# Designing a minibinder against ribosomal protein uL23

The target is the bacterial large ribosomal subunit protein uL23.

Target sequence: MRDPHDIIIRPLLTEKTYGMMQDKRYTFKVAVDANKYQIKDAVEKIFDVKVKQVNTMNMRGKVKRMGANVGRRPNWKKAIVTLTSDSKAIQFFEGM

Starting binder: DDEEDREFIKRILQAIRAFQNGKITREEFIRYVQRYFIRYADKVPDEVFRRVFYLTMAVLKNQ

The two are predicted to dock like this:
């Protein structure tokens, strides 16, 4: 079984994503090849929570300029994970 | 560069030590580290962020 920590790369911490945490919705950068069932399993294992729903989005890397050249950051996958109403909140985000 | 990585790691480790030594509360610890995670989110490589994030999660889990 793939290591859950290789599936869930990091949380996305923005003003918008903090607002969603009040509704037990958490946003993560995840492995590009991970499906939502793998993401659900990984989140439940890492954070000891109950996941209701996972929504994924394939995100295009932002364009960056390097003088006369134009580069692009790698594509990545975003996951919005919604917990069940009876789940505990993820500990790192307590008090939000 | 490497200086921002070191500073991020240093600040989080200082907060962990303060929390484990009872010098700050759990709420103060969480609020403190959240500010640094937000500040450094776009300034450090994802691997550095990821490692420090999971270290912080482990510390919170043990309390």
């Amino acid at each position: 079984m793939r290591d859950p920590h290789d599936i869930i790369i990091r949380p996305l911490l923005t003003e918008k994503t903090y607002g969603m945490m009040q509704d037990k919705r958490y946003t993560f950068k995840v492995a590009v090849d991970a499906n939502k069932y793998q993401i659900k399993d990984a989140v439940e294992k890492i954070f000891d929570v109950k996941v209701k729903q996972v929504n994924t989005m394939n995100m295009r890397g932002k364009v960056k300029r390097m003088g006369a050249n134009v580069g692009r950051r790698p594509n990545w996958k975003k996951a919005i994970v919604t917990l069940t109403s009876d789940s505990k909140a993820i500990q790192f985000f307590e008090g939000m | 560069d490497d200086e921002e990585d070191r500073e991020f790691i240093k600040r989080i480790l200082q907060a962990i030590r303060a929390f484990q030594n009872g010098k700050i509360t759990r709420e103060e610890f969480i609020r403190y580290v959240q500010r640094y995670f937000i500040r450094y989110a776009d300034k450090v490589p994802d691997e550095v962020f990821r490692r420090v994030f999971y270290l912080t999660m482990a510390v919170l889990k043990n309390q």

All structures and outcomes here are computed predictions of the binding interface, not measurements.

## Design 1

Problem: The backbone of binder A41, in helix 2, hydrogen-bonds to target R10. What does A41V do?

Solution: The design ranks far lower, and no reliable complex is predicted. Valine branches close to the backbone and may crowd this approach to the target. The starting binder remains the running best.

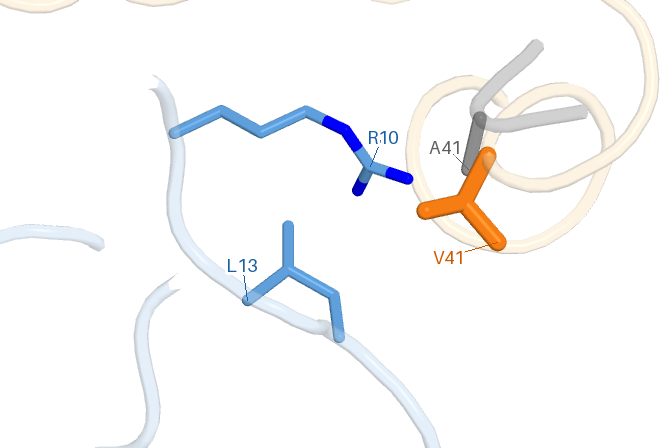
A41V beside target R10 and L13, with the old side chain gray, the new one orange and target residues blue. Only one of the repeated predictions is pictured each time, with dashes for its possible hydrogen bonds; a bond that most other predictions lack is treated as absent in the text.

## Design 2

Problem: In binder helix 2, E28 has no stable target contact, while I30 grazes target Q91, F92 and E94. How do E28Q and I30Q fare?

Solution: The pair is predicted to be neutral and is not kept. Q28 stays off the interface. Q30 hydrogen-bonds to the backbone of target Q91, perhaps only replacing a bond to water.

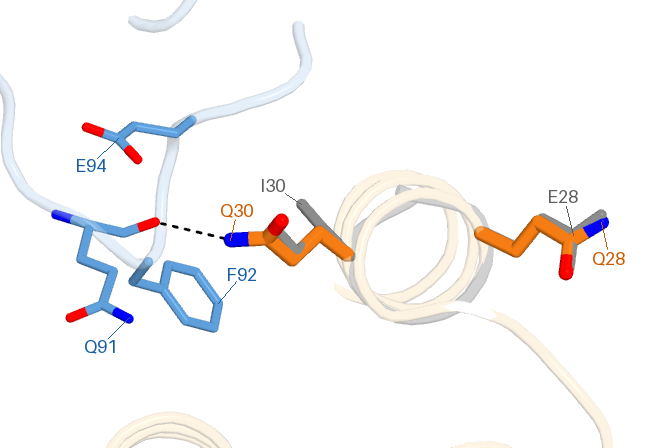
I30Q and E28Q, with target Q91, F92 and E94.

## Design 3

Problem: Binder I9, in helix 1, makes no lasting contact with the target. Does I9T matter?

Solution: Predicted affinity is about the same, probably because the smaller, polar threonine also stays clear of the target. I9 is retained.

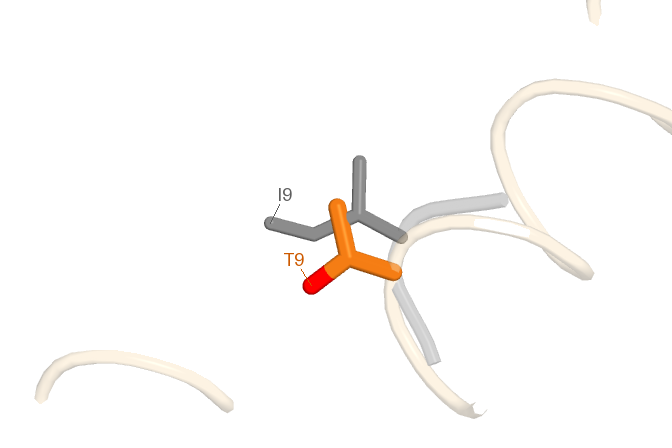
I9T, with no target residue near enough to draw.

## Design 4

Problem: Binder V33 brushes target F92, and A41 bonds to target R10. In helix 3, M57 packs against target F47 and F92, and L60 against F92. What follows from V33F, A41Y, M57F and L60Q?

Solution: The design ranks far lower, with no dependable binding arrangement, and is discarded. The added aromatic rings may overfill the interface, but no single substitution can be blamed.

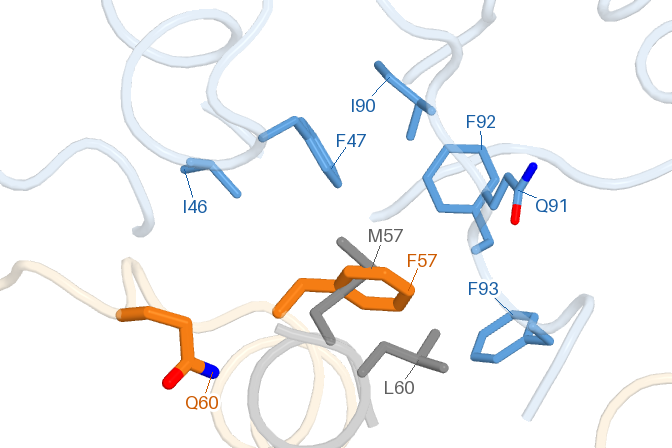
M57F and L60Q, with target I46, F47, I90, Q91, F92 and F93.

## Design 5

Problem: Binder I30 lies lightly against target Q91, F92 and E94. What does I30Q do alone?

Solution: Predicted binding is essentially unchanged, so the running best stands. Q30 hydrogen-bonds to the backbone of target Q91 and E94, and binder L60 gains a backbone hydrogen bond to Q91. Extra hydrogen bonds need not improve a design.

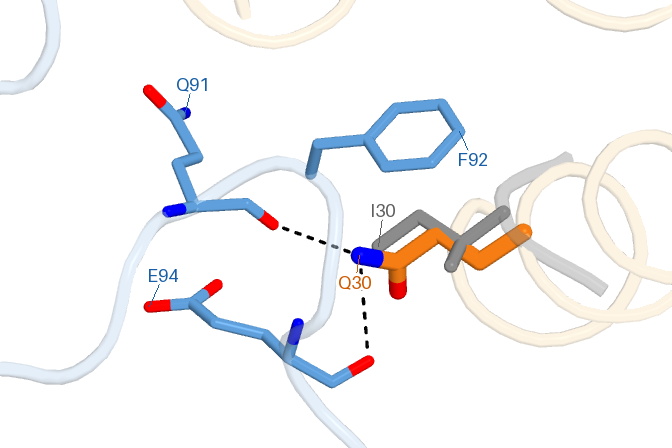
I30Q beside target Q91, F92 and E94.

## Design 6

Problem: In binder helix 3, D46 forms salt bridges with target R10 and K29. Y54 rests on target H5 and I46 and hydrogen-bonds to the backbone of target I8. What happens with D46L and Y54M?

Solution: The pair is predicted to be strongly deleterious and is dropped. No credible complex emerges. Leucine cannot pair with positive charges, and methionine lacks tyrosine's ring and hydroxyl, so either loss could be responsible.

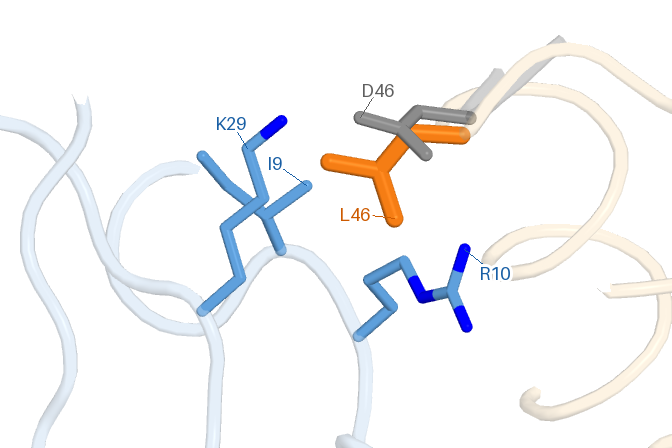
D46L overlaid on the earlier pose, with target I9, R10 and K29.

## Design 7

Problem: Binder R26 grazes target Q91 and E94, F37 packs against target F92, and A41 bonds to target R10. R50 bonds to the target's H5 backbone, pairs with its D6 and leans on its I9. How do R26K, F37L, A41Q and R50K fare?

Solution: Predicted affinity is higher, making this the running best. Q41 hydrogen-bonds to target R10 and the L13 backbone, while L37 touches both L13 and F92. K50 keeps the links to target H5 and D6, K26 only skims Q91, and binder V33 settles against F92. Glutamine's polar reach is a plausible contributor, though nothing isolates it.

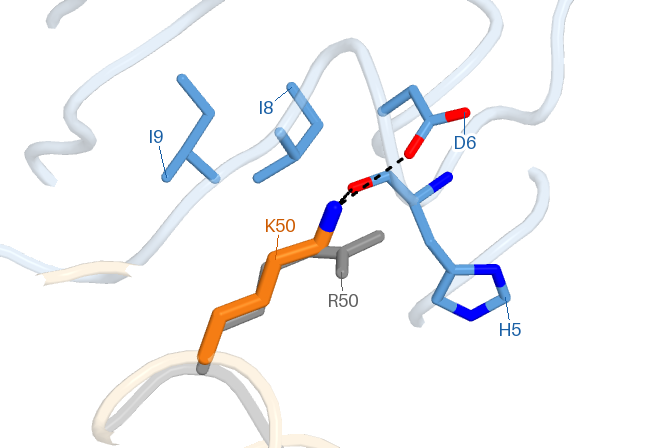
R50K beside target H5, D6, I8 and I9.

## Design 8

Problem: Binder I30 brushes target Q91 and F92, while I38, also in helix 2, packs against target L13 and Y18. What do I30Q and I38K do together?

Solution: The design ranks higher, and both substitutions are carried forward. Q30 bonds to the target's Q91 backbone, and K38 lies against its Y18, although binder L37 loses target L13 and binder T56 loses F92. I30Q was neutral on the starting binder, which suggests K38 matters more. Lysine can cover a ring while offering its charge to nearby target E15.

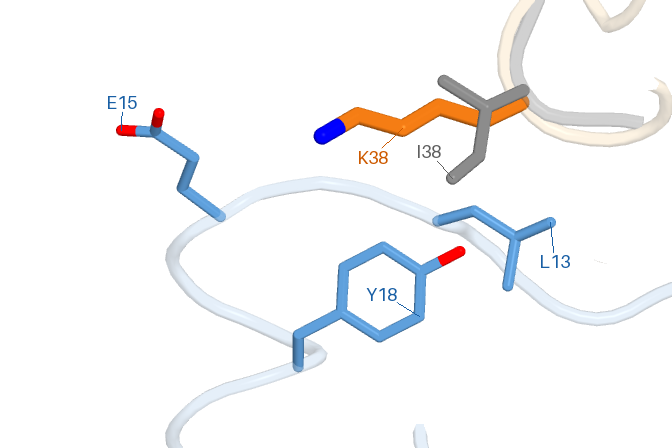
I38K beside target L13, E15 and Y18.

## Design 9

Problem: Binder Y36, in helix 2, has no consistent target contact. What is the effect of Y36V?

Solution: Predicted binding is stronger, and this becomes the running best. V36 also stays off the target, so the contacts do not explain the gain.

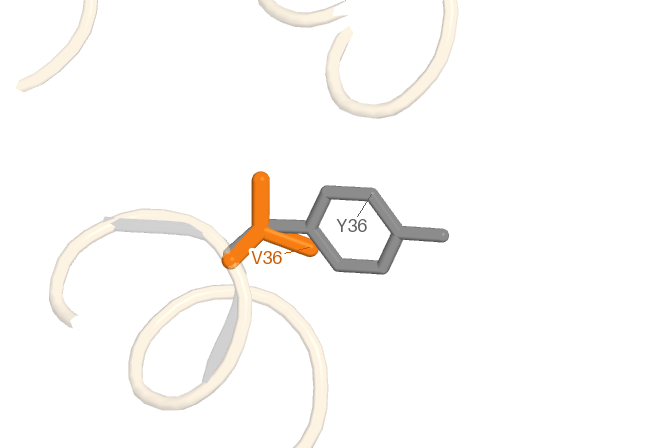
Y36V, with no target residue within drawing range.

## Design 10

Problem: Binder L37, M57 and L60 all meet target F92, and M57 also meets F47. Binder K38 lies on target Y18 and forms a salt bridge with E15. What follows from L37Y, K38E, M57I and L60V?

Solution: Predicted affinity is much lower, so none is kept. Y37 touches target L13 and F92, I57 retains methionine's partners, and V60 shifts to target Q91. E38 hydrogen-bonds to target Y18 but loses the salt bridge. Repulsion from E15 is one possible cause among these changes.

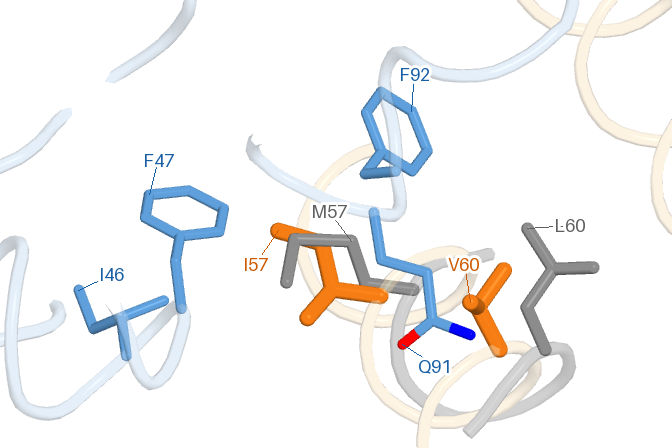
M57I and L60V, with target I46, F47, Q91 and F92.

## Design 11

Problem: Binder V52, in helix 3, makes no regular target contact. Does V52A change anything?

Solution: It is predicted to be neutral, and V52 stays. Alanine also misses the target and suits a helix, which may make the trimming harmless.

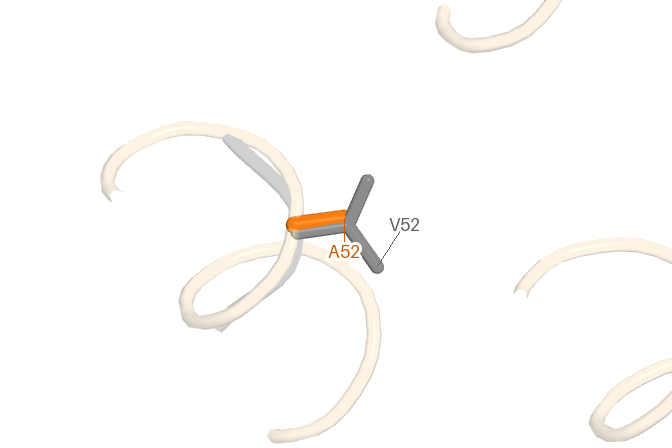
V52A, with no target residue close enough to show.

## Design 12

Problem: Binder F8, in helix 1, is off the interface. Q34, in helix 2, bonds to the backbone of target F92 and touches M96. How do F8I and Q34R fare?

Solution: The pair is predicted to be beneficial and joins the running best. Binder I8 remains off the target. R34 bonds to the backbone of target F92 and E94 and packs along F92, F93 and M96. Binder K26 and Q30 also engage E94, and F49 reaches target L13, while K50 loses target I9. Arginine's length and hydrogen-bonding tip probably help, though F8I may contribute.

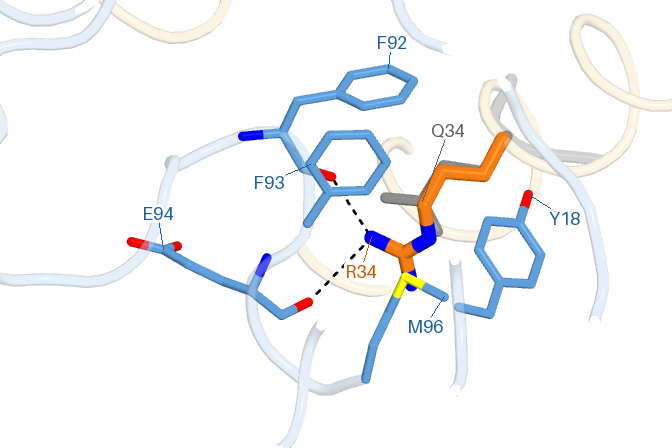
Q34R beside target Y18, F92, F93, E94 and M96.

## Design 13

Problem: Binder R34 spans target F92 to M96, and Q41 bonds to target R10 and L13. Binder F53 and M57 share target F47 and F92, with F53 also on P11. What do R34N, Q41V, F53I and M57K do?

Solution: The design ranks far lower, yields no trustworthy complex and is set aside. Valine at 41 was already damaging alone. Shortening R34, removing the F53 ring and placing a charge among hydrophobic residues could each add to the loss.

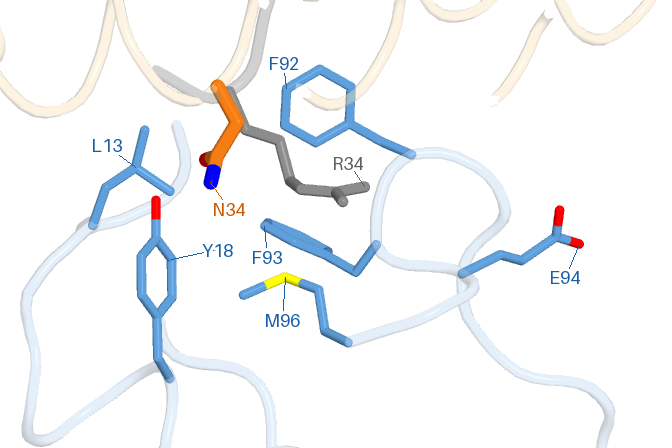
R34N overlaid on the earlier pose, with target L13, Y18, F92, F93, E94 and M96.

## Design 14

Problem: Binder R34 combines packing on target F92, F93 and M96 with bonds to the F92 and E94 backbone. What does R34I do?

Solution: Predicted binding is weaker, so R34 stays. I34 keeps the packing and adds target Y18, but its side chain cannot hydrogen-bond. Binder K26 and Q30 lose target E94, and F49 loses L13. Hydrophobic contact alone seems a poor replacement for this polar network.

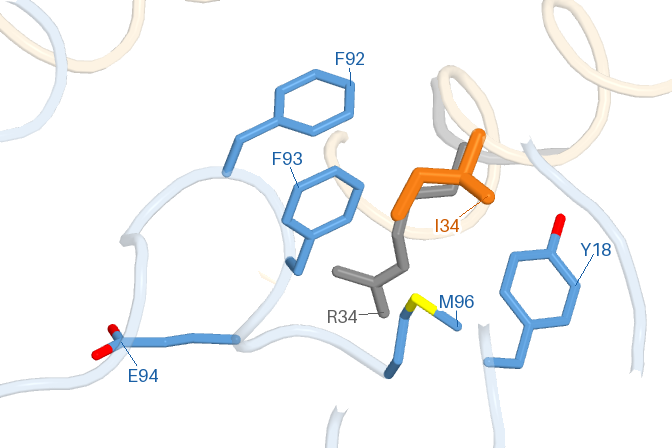
R34I beside target Y18, F92, F93, E94 and M96.

## Design 15

Problem: Binder M57 lies against target F47 and F92. What is the effect of M57V?

Solution: Predicted affinity is higher, and V57 enters the running best. It touches only target F47, and binder L60 also loses F92. A compact hydrophobic side chain may let the helix seat more comfortably, but the contacts alone do not explain the gain.

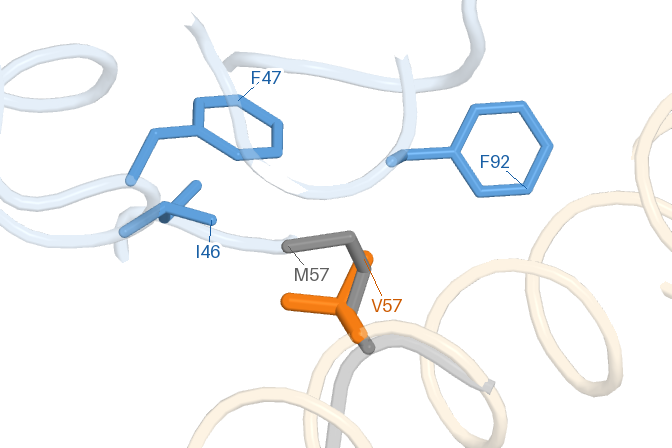
M57V beside target I46, F47 and F92.

## Design 16

Problem: Binder L37 meets target F92, and Q41 bonds to target R10 and L13. Binder K50 engages target H5 and D6, and Y54 engages target H5, I8 and I46. How do L37V, Q41I, K50F and Y54A fare?

Solution: They are predicted to be strongly deleterious, with no convincing complex, and are not kept. The set removes a salt bridge and side-chain hydrogen bonds and again puts a branched residue at 41. Their separate effects are unknown.

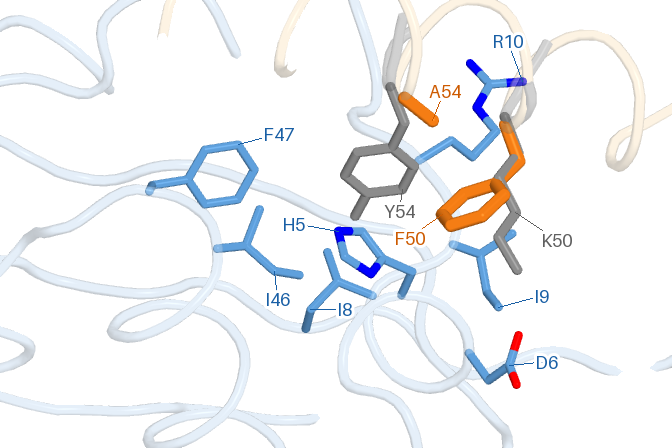
K50F and Y54A overlaid on the earlier pose, with target H5, D6, I8, I9, R10, I46 and F47.

## Design 17

Problem: Binder V33 touches target F92, and V57 touches target F47. Binder L60 packs against and bonds to target Q91, while K61 bonds to the target's I46 backbone. What follows from V33I, V57K, L60M and K61I?

Solution: Predicted binding is much weaker, and the running best stands. I33 and M60 touch target F92, and I61 merely grazes Q91. K57 takes over the bond to target I46 and packs against I46 and F47. Binder K26 and Q30 lose their links to the E94 side chain, and F49 loses target L13. A partly buried charge at 57 may contribute.

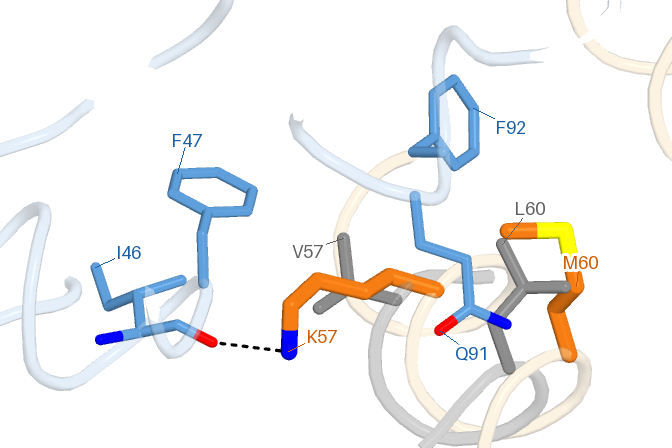
V57K and L60M, with target I46, F47, Q91 and F92.

## Design 18

Problem: Binder D42, in a loop, and L55, in helix 3, lack stable target contacts. What do D42H and L55A do?

Solution: The design ranks about the same and is not adopted. Neither new residue engages the target, which probably explains the tolerance. Binder L60 regains target F92, while D46 packs less against target K29.

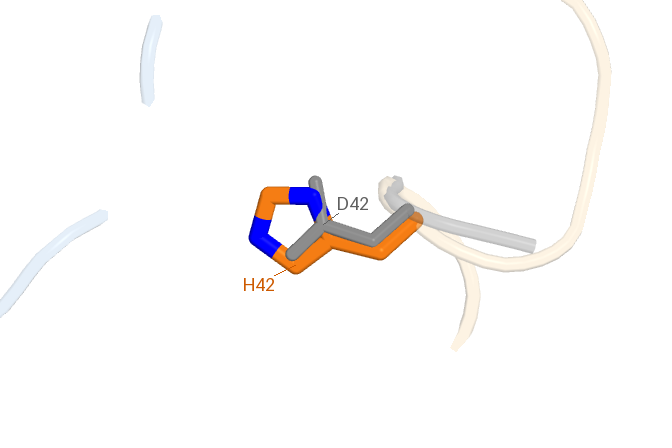
D42H, with no target residue near enough to appear.

## Design 19

Problem: Along binder helix 3, K50 engages target H5 and D6, and F53 covers target P11, F47 and F92. V57 meets target F47, and L60 meets Q91. How do K50Y, F53M, V57F and L60V fare?

Solution: The design ranks far lower, without a reliable complex, and is dropped. Losing the charge at 50, losing the ring at 53 and crowding position 57 are all plausible causes.

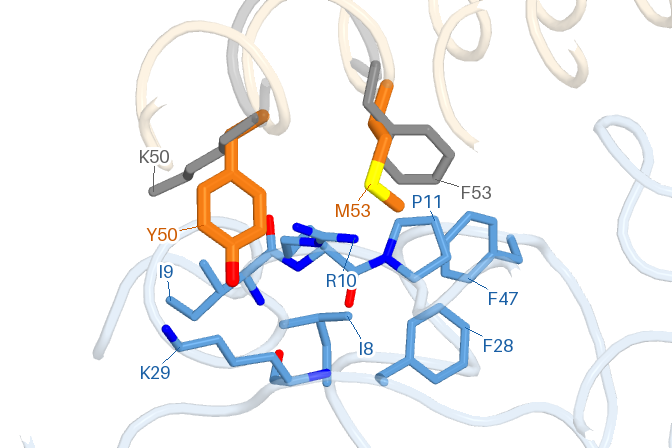
K50Y and F53M overlaid on the earlier pose, with target I8, I9, R10, P11, F28, K29 and F47.

## What this target wants

Design 15 is the overall best and ranks far higher than the start, with a confidently predicted interface. It carries F8I, R26K, I30Q, Q34R, Y36V, F37L, I38K, A41Q, R50K and M57V.

Final binder: DDEEDREIIKRILQAIRAFQNGKITKEEFQRYVRRVLKRYQDKVPDEVFKRVFYLTVAVLKNQ

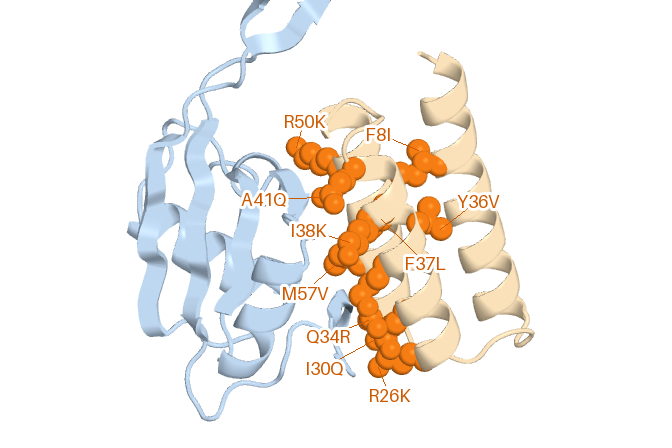
The whole final complex, with the target pale blue, the binder pale orange and side chains that differ from the start as orange spheres.

The predictions favor a hydrophobic center built from binder helices 2 and 3. Binder V33, L37 and aromatic F53 surround target F92, and F49 covers target R10, P11 and L13. Against target F47, position 57 does better with compact valine than with methionine.

Around that center, they favor matched polar side chains. Arginine at binder 34 reaches the target's F92 and E94 backbone, supported by K26 and Q30 at E94. Glutamine at 41 bonds to target R10 and L13. Binder K38 and K50 face target E15 and D6, while binder D46 pairs with target R10 and K29. Binder Y54 supplies a ring and a hydrogen bond at target H5, I8 and I46, and L60 and K61 hold target Q91 and I46.

The clearest substitutions to avoid are valine at 41 and isoleucine at 34, each predicted to be deleterious alone. Phenylalanine or lysine at 57, glutamate at 38, and removal of the charges at 46 and 50 or the rings at 53 and 54 also look unfavorable, though they appear only in combinations. Positions away from the interface are mostly predicted to be neutral, with valine at 36 an unexplained benefit.